Nanobody substitutions against a cytochrome c5 family protein

The site on this Burkholderiales cytochrome c5 family protein posed a mixed chemical problem. A binder had to cover methionine and valine on neighbouring helices while accommodating nearby glutamates, an arginine and polar loops. All structures and outcomes here were computed, so they are predictions of binding rather than measurements.

Target: MTKTQSRPSISPQSITAFSPFWCGVTLAALSALTACQQPAEPGPQDEARAEQLRPQSAALAEKYERSCMVCHSRIAANAPLTGFAPAWKARLEKGMETLVRNAQQGLGSMPPGGQCADCTTEELRALVVFMAHDH

Starting nanobody: EVQLVESGGGVVQPGGSLRLSCVASRINFSKSILAWYRQTPGNQRDWLATITGGGTASYADSVKGRFTVSRDNAKNTVYLQMNSLRPEDTALYYCRDMVNEYWGQGTLVTVSS

The predicted pose of the binder on its target:
Amino acid sequence: MTKTQSRPSISPQSITAFSPFWCGVTLAALSALTACQQPAEPGPQDEARAEQLRPQSAALAEKYERSCMVCHSRIAANAPLTGFAPAWKARLEKGMETLVRNAQQGLGSMPPGGQCADCTTEELRALVVFMAHDH
Amino acid sequence: EVQLVESGGGVVQPGGSLRLSCVASRINFSKSILAWYRQTPGNQRDWLATITGGGTASYADSVKGRFTVSRDNAKNTVYLQMNSLRPEDTALYYCRDMVNEYWGQGTLVTVSS
């Protein structure tokens, strides 16, 4: 009185012919998905703000105005604008002392000392912080 | 106005360790750039370490490998872990808010046998 269960022979003829048509369609769709979000670009209001910002110390402001500001307050100079945080975010992630060393030694079109020949290392550090901060 | 309060200084033997804390108030701490300095009598304050709002640290060569700066944004606190202390590390240690150009009152570290 035992029910012998015969196993159903389900043929897994699952098979799928591999279709070349599928591969062609997926390749075309893939090229549209790789667009990365572009970094924020500064505009005229960012330039106007960069031109108005000054360090709090009068002595540091004088040095800034005759040096760093010449390039860091103008979009056309291709330097990161003072107070424009999107341009400084990735730079700050390299570490503050890397930014200070770059200012001391020069980097690309930024001359050694940032044209502040009489700035101490401490003054350069303070100026980099001032320019990079989101005022 | 910004307020920075350092603590954790004390007397320690050469080779010992201390951890300094600096609690900041009335600043946007997560965007702030904070630093540690020290001062010996008759000298200017020397920069030791900086930490950005994102947590990236930089060190003076004199302390690199022995000192570690870190931050806890939930507690508005920056730390300086000092290991392998030497007699020349004896100084008044200051926390600085680099953005607002404010100094703490300092905490004294004495390394003496």

Residues were numbered sequentially along each chain, without an antibody numbering scheme. Each step altered the running best, initially the starting nanobody, and every substitution was in the binder.

Step 1. K31->S in CDR1 came with S58->R in CDR2. K31 had formed a salt bridge with target D134, and S58 had hydrogen-bonded to the backbone of target M96 and E97. The calculation strongly disfavored the pair. No reliable binding geometry emerged, so the cause remained uncertain, though a lost salt bridge and a bulky arginine were both plausible.

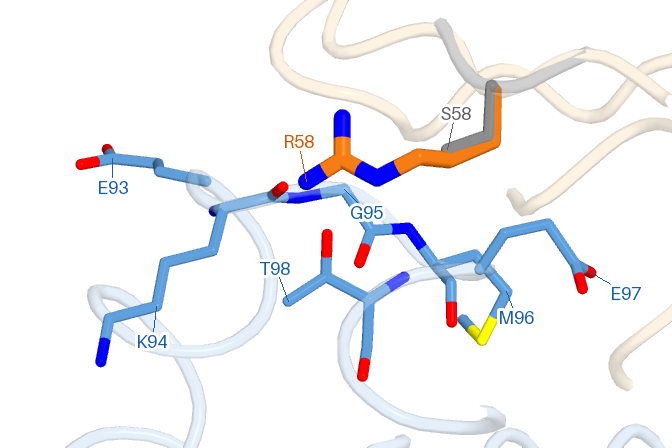
S58->R overlaid on the starting pose near target G95, M96 and E97, with the old side chain gray, the new one orange and target residues blue. Only one of the repeated predictions is pictured each time, with dashes for its possible hydrogen bonds; only those that persist from model to model count as bonds in the text.

Step 2. T50->K and T56->N changed two CDR2 threonines. The first had rested on target M96, while the second had touched E93 and G95 and hydrogen-bonded to the E93 backbone. This variant was heavily disfavored, and it could not be placed with confidence. A charge against hydrophobic M96 may have been costly, but neither substitution was tested alone.

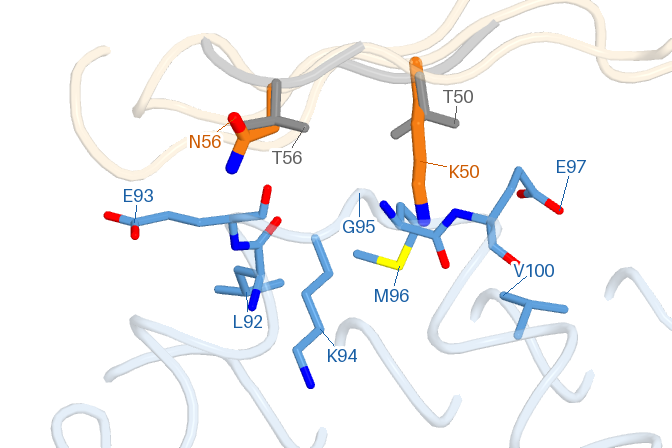
T50->K and T56->N overlaid on the starting pose near target E93, G95 and M96.

Step 3. T56->A altered the same threonine, alongside N100->D in CDR3, where asparagine had grazed target Q56. The calculation disfavored the combination. A56 made no lasting contact and D100 still only grazed Q56, suggesting that threonine's interactions had been given up for nothing in return.

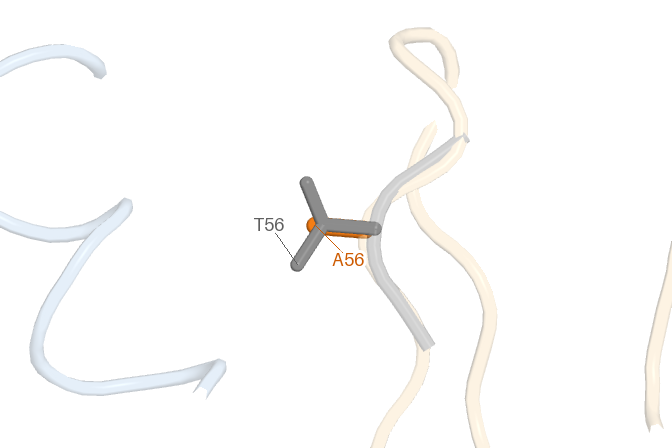
T56->A, with the earlier binder overlaid on the new pose and no target residue near enough to draw.

Step 4. I33->V in CDR1 joined G53->S and S58->D in CDR2. I33 had packed against target M96 and V129, G53 had lacked a steady contact, and S58 had engaged the M96–E97 backbone. The trio was favored and became the running best. D58 kept those hydrogen bonds and added packing on G95, perhaps because aspartate suits exposed backbone amides. V33 retained V129 but left M96, S53 found no partner, and binder T56 stopped packing on E93. Credit could not be assigned to one substitution.

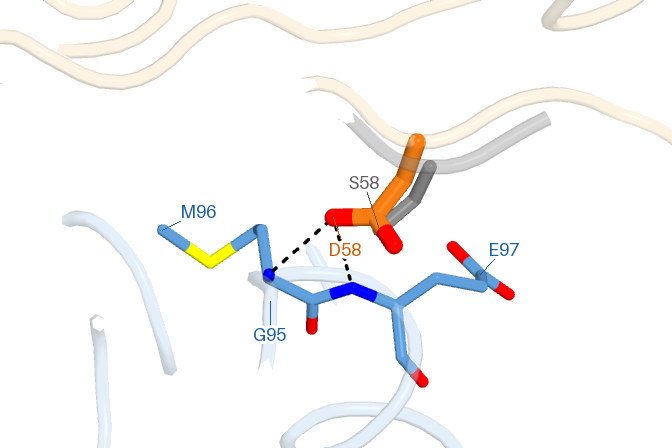
S58->D beside target G95, M96 and E97.

Step 5. T50->L in CDR2 and V99->I in CDR3 enlarged residues that lay against target M96 and H133, respectively. The calculation favored this pair, which was carried forward. Both kept their partners, and binder W47 also reached M96, so fuller hydrophobic coverage was a likely reason. Binder D61 gained a backbone hydrogen bond with target E97 despite their like charges. Meanwhile, K31 lost its salt bridge and D58 its packing on E97.

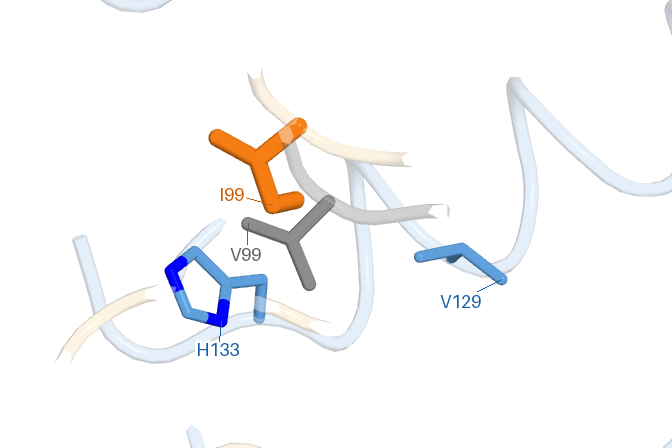
V99->I beside target V129 and H133.

Step 6. K31->H in CDR1 accompanied I99->N and E101->Q in CDR3. K31 had made a backbone hydrogen bond with target H133, I99 had packed on H133, and E101 had hydrogen-bonded to the Q56–S57 loop. The set was strongly disfavored. H31 kept its bond, but N99 only brushed the target, and Q101 lay on L60 without the loop bonds. The two CDR3 losses seemed the likelier cause.

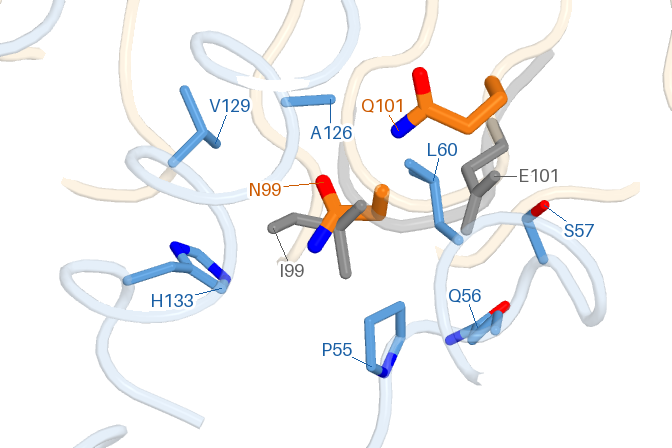
E101->Q and I99->N near target Q56, S57, L60 and H133.

Step 7. L50->I and S53->K in CDR2 were combined with M98->I in CDR3. L50 had covered target M96, S53 had skimmed H133, and M98 had packed on R125 and V129. The calculation disfavored them by a wide margin. I98 added A126 and K53 bonded to the D134 backbone, but I50 moved from M96 to V129, and binder E101 lost its bonds to the loop backbone. The beta-branched isoleucines may have shifted the fit.

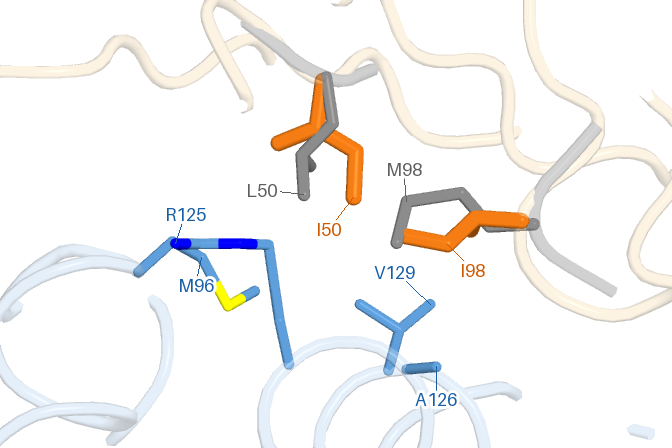
M98->I and L50->I among target M96, R125, A126 and V129.

Step 8. S32->L in CDR1 replaced a serine that had scarcely reached target H133, and I99->W replaced an isoleucine packed against it. The result was sharply disfavored. L32 made no steady contact. W99 spread across F130, H133 and H135, but binder E101 lost its loop hydrogen bonds, suggesting that the large ring had displaced CDR3.

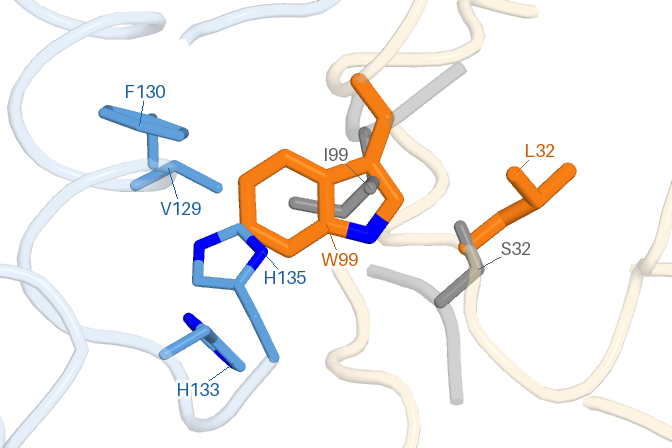
I99->W and S32->L near target F130, H133 and H135.

Step 9. G54->K added a side chain at a CDR2 position with no stable target contact. The calculation was indifferent, and the running best stood. K54 formed a salt bridge with target D134, but such a pair, if exposed to water, may barely repay the cost of ordering a lysine.

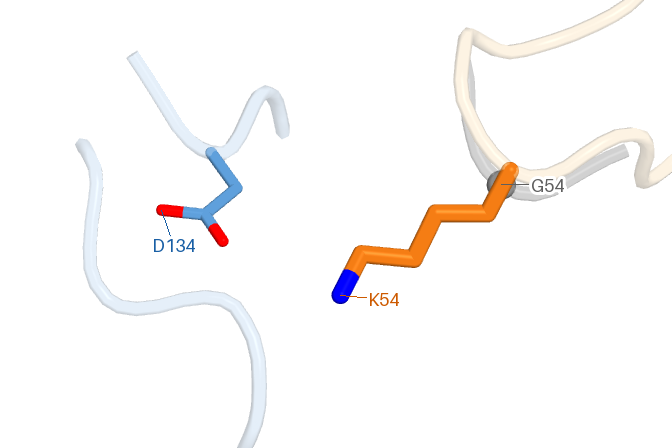
G54->K beside target D134.

Step 10. V33->A in CDR1 was paired with S53->I in CDR2. V33 had by then packed on target V129 and H133, while S53 had barely met H133. This pair was heavily disfavored. Both new residues touched H133, but position 33 lost V129 and binder M98 lost R125. Alanine was probably too small to cover the helix.

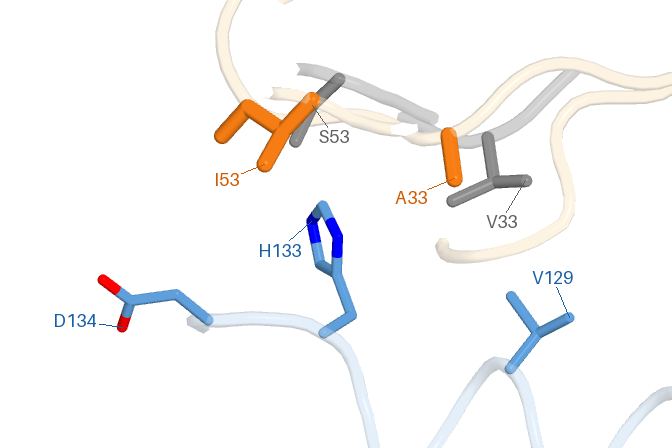
V33->A and S53->I near target V129, H133 and D134.

Step 11. M98->L alone changed the CDR3 residue spanning target R125 and V129. The calculation disfavored it. L98 held only V129. Although binder D58 gained a bond to the E97 backbone, W47 left M96 and D61 left E97. Methionine's long, unbranched chain apparently fitted this helix better.

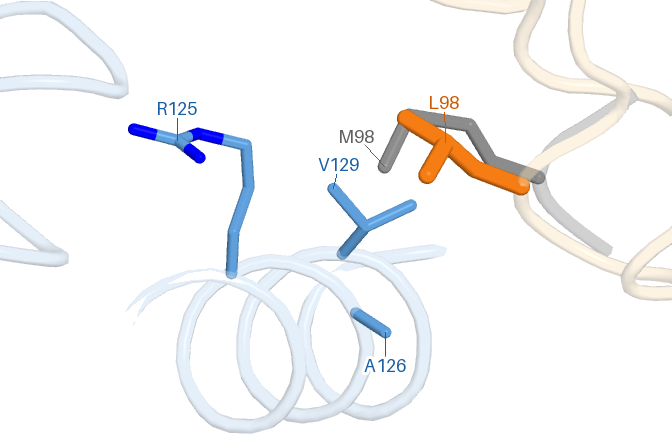
M98->L beside target R125, A126 and V129.

Step 12. E101->R reversed the charge of the CDR3 residue hydrogen-bonded to the backbone of target Q56 and S57 and to the S57 side chain. It was strongly disfavored. R101 merely brushed S57, L60 and A126, consistent with a loop that needed a hydrogen-bond acceptor, which arginine's side chain could not supply.

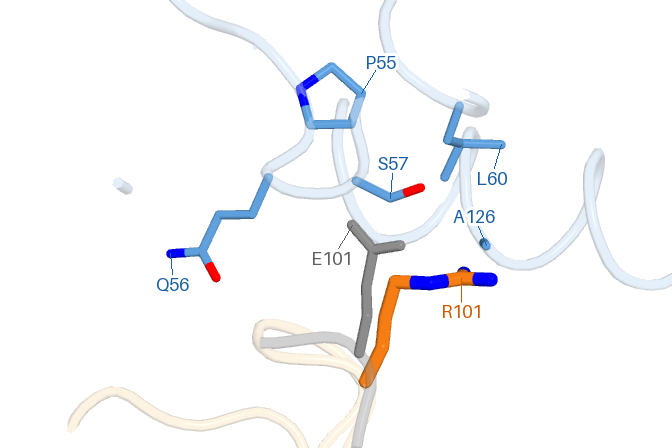
E101->R near target Q56, S57, L60 and A126.

Step 13. K31->R and V33->I changed CDR1, where K31 had made a backbone bond with target H133 and V33 had touched V129 and H133. The calculation strongly disfavored the variant. Yet those contacts all survived, and R31 added bonds to the backbone of D134 and H135. The contacts did not explain the result.

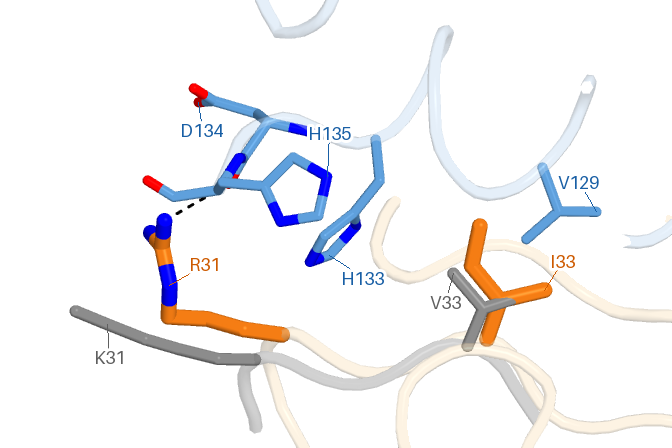
K31->R and V33->I near target V129, H133, D134 and H135.

Step 14. E101->W put an aromatic ring in place of the CDR3 glutamate bonded to target Q56 and S57. This was disfavored by a large margin. W101 packed on S57 and A126 without the hydrogen bonds, and binder R96 lost its salt bridge with target E122. Bulk apparently could not replace the carboxylate.

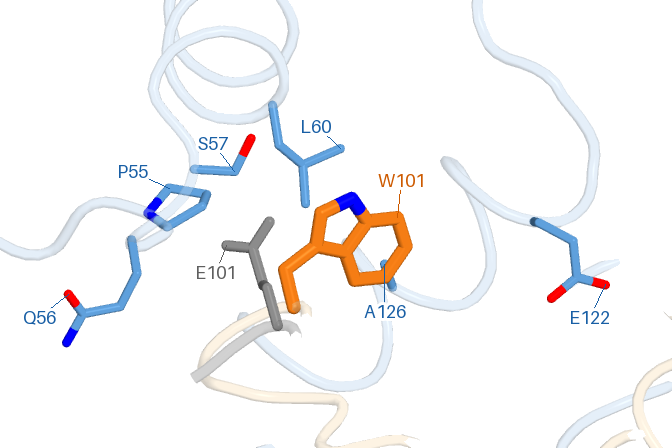
E101->W near target Q56, S57, E122 and A126.

Step 15. V33->L in CDR1 altered the contact with target V129 and H133, while Y59->R in CDR2 replaced a tyrosine that had just touched E97. The pair was neither favored nor disfavored, and was not kept. L33 retained only V129, and R59 had no steady partner. New packing by binder D61 on E97 and I99 on V129 may have offset the losses.

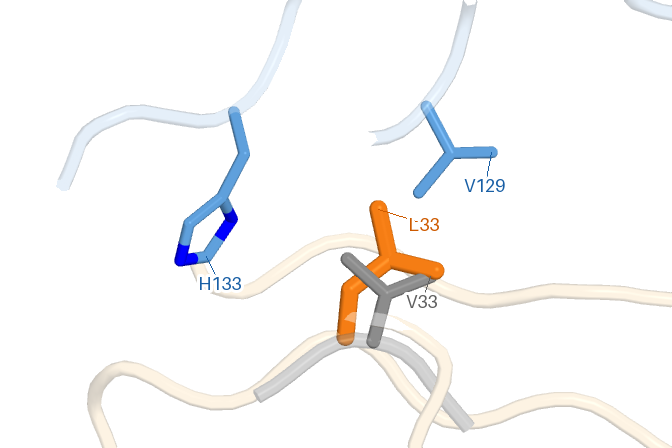
V33->L beside target V129 and H133.

Step 16. K31->P replaced the CDR1 lysine whose remaining contact was a backbone hydrogen bond with target H133. The calculation favored it, making it the running best. P31 preserved that bond, and binder I99 gained packing on H135. Proline may have steadied the loop, a benefit that the serine, histidine and arginine tried here would not offer.

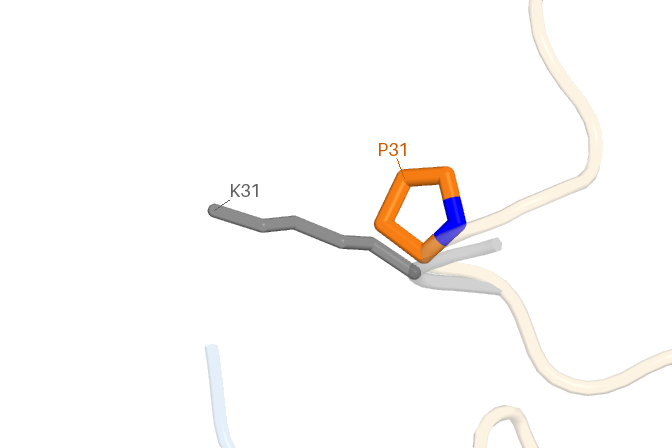
K31->P, with no target residue close enough to be drawn.

The best design overall came from step 16 and carried K31->P, I33->V, T50->L, G53->S, S58->D and V99->I. The calculation favored it strongly over the start and placed its interface confidently.

Final nanobody: EVQLVESGGGVVQPGGSLRLSCVASRINFSPSVLAWYRQTPGNQRDWLALITSGGTADYADSVKGRFTVSRDNAKNTVYLQMNSLRPEDTALYYCRDMINEYWGQGTLVTVSS

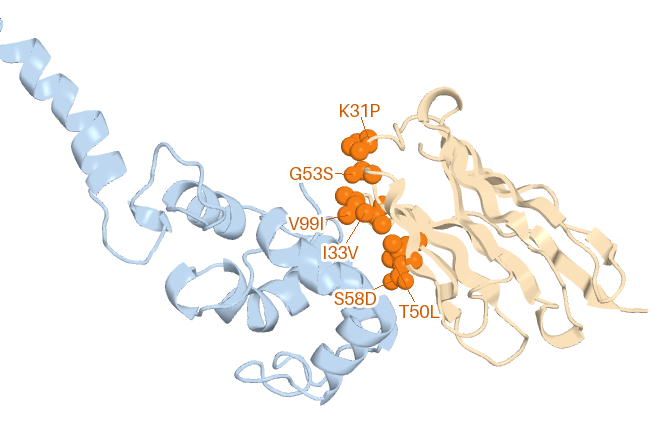
The final complex, with the target pale blue, the binder pale orange and side chains differing from the start as orange spheres.

Overall, the predictions favored close-fitting hydrophobic side chains: binder W47 and L50 on target M96, V33 and M98 on V129, and I99 on H133 and H135. Around them, they favored an acceptor, E101, at the target's Q56–S57 loop, a short polar D58 by the M96 backbone, and proline at binder position 31. Binder Y37 and R96 engaged target E122 in both the first and final designs, though neither was varied.

The clearest changes to avoid were replacing E101 or M98, since both were disfavored in single substitutions. Combined substitutions also cautioned against alanine at 33, lysine at 50, arginine at 58, and asparagine or tryptophan at 99. Extra contacts with target D134 brought no predicted gain in any variant that added them.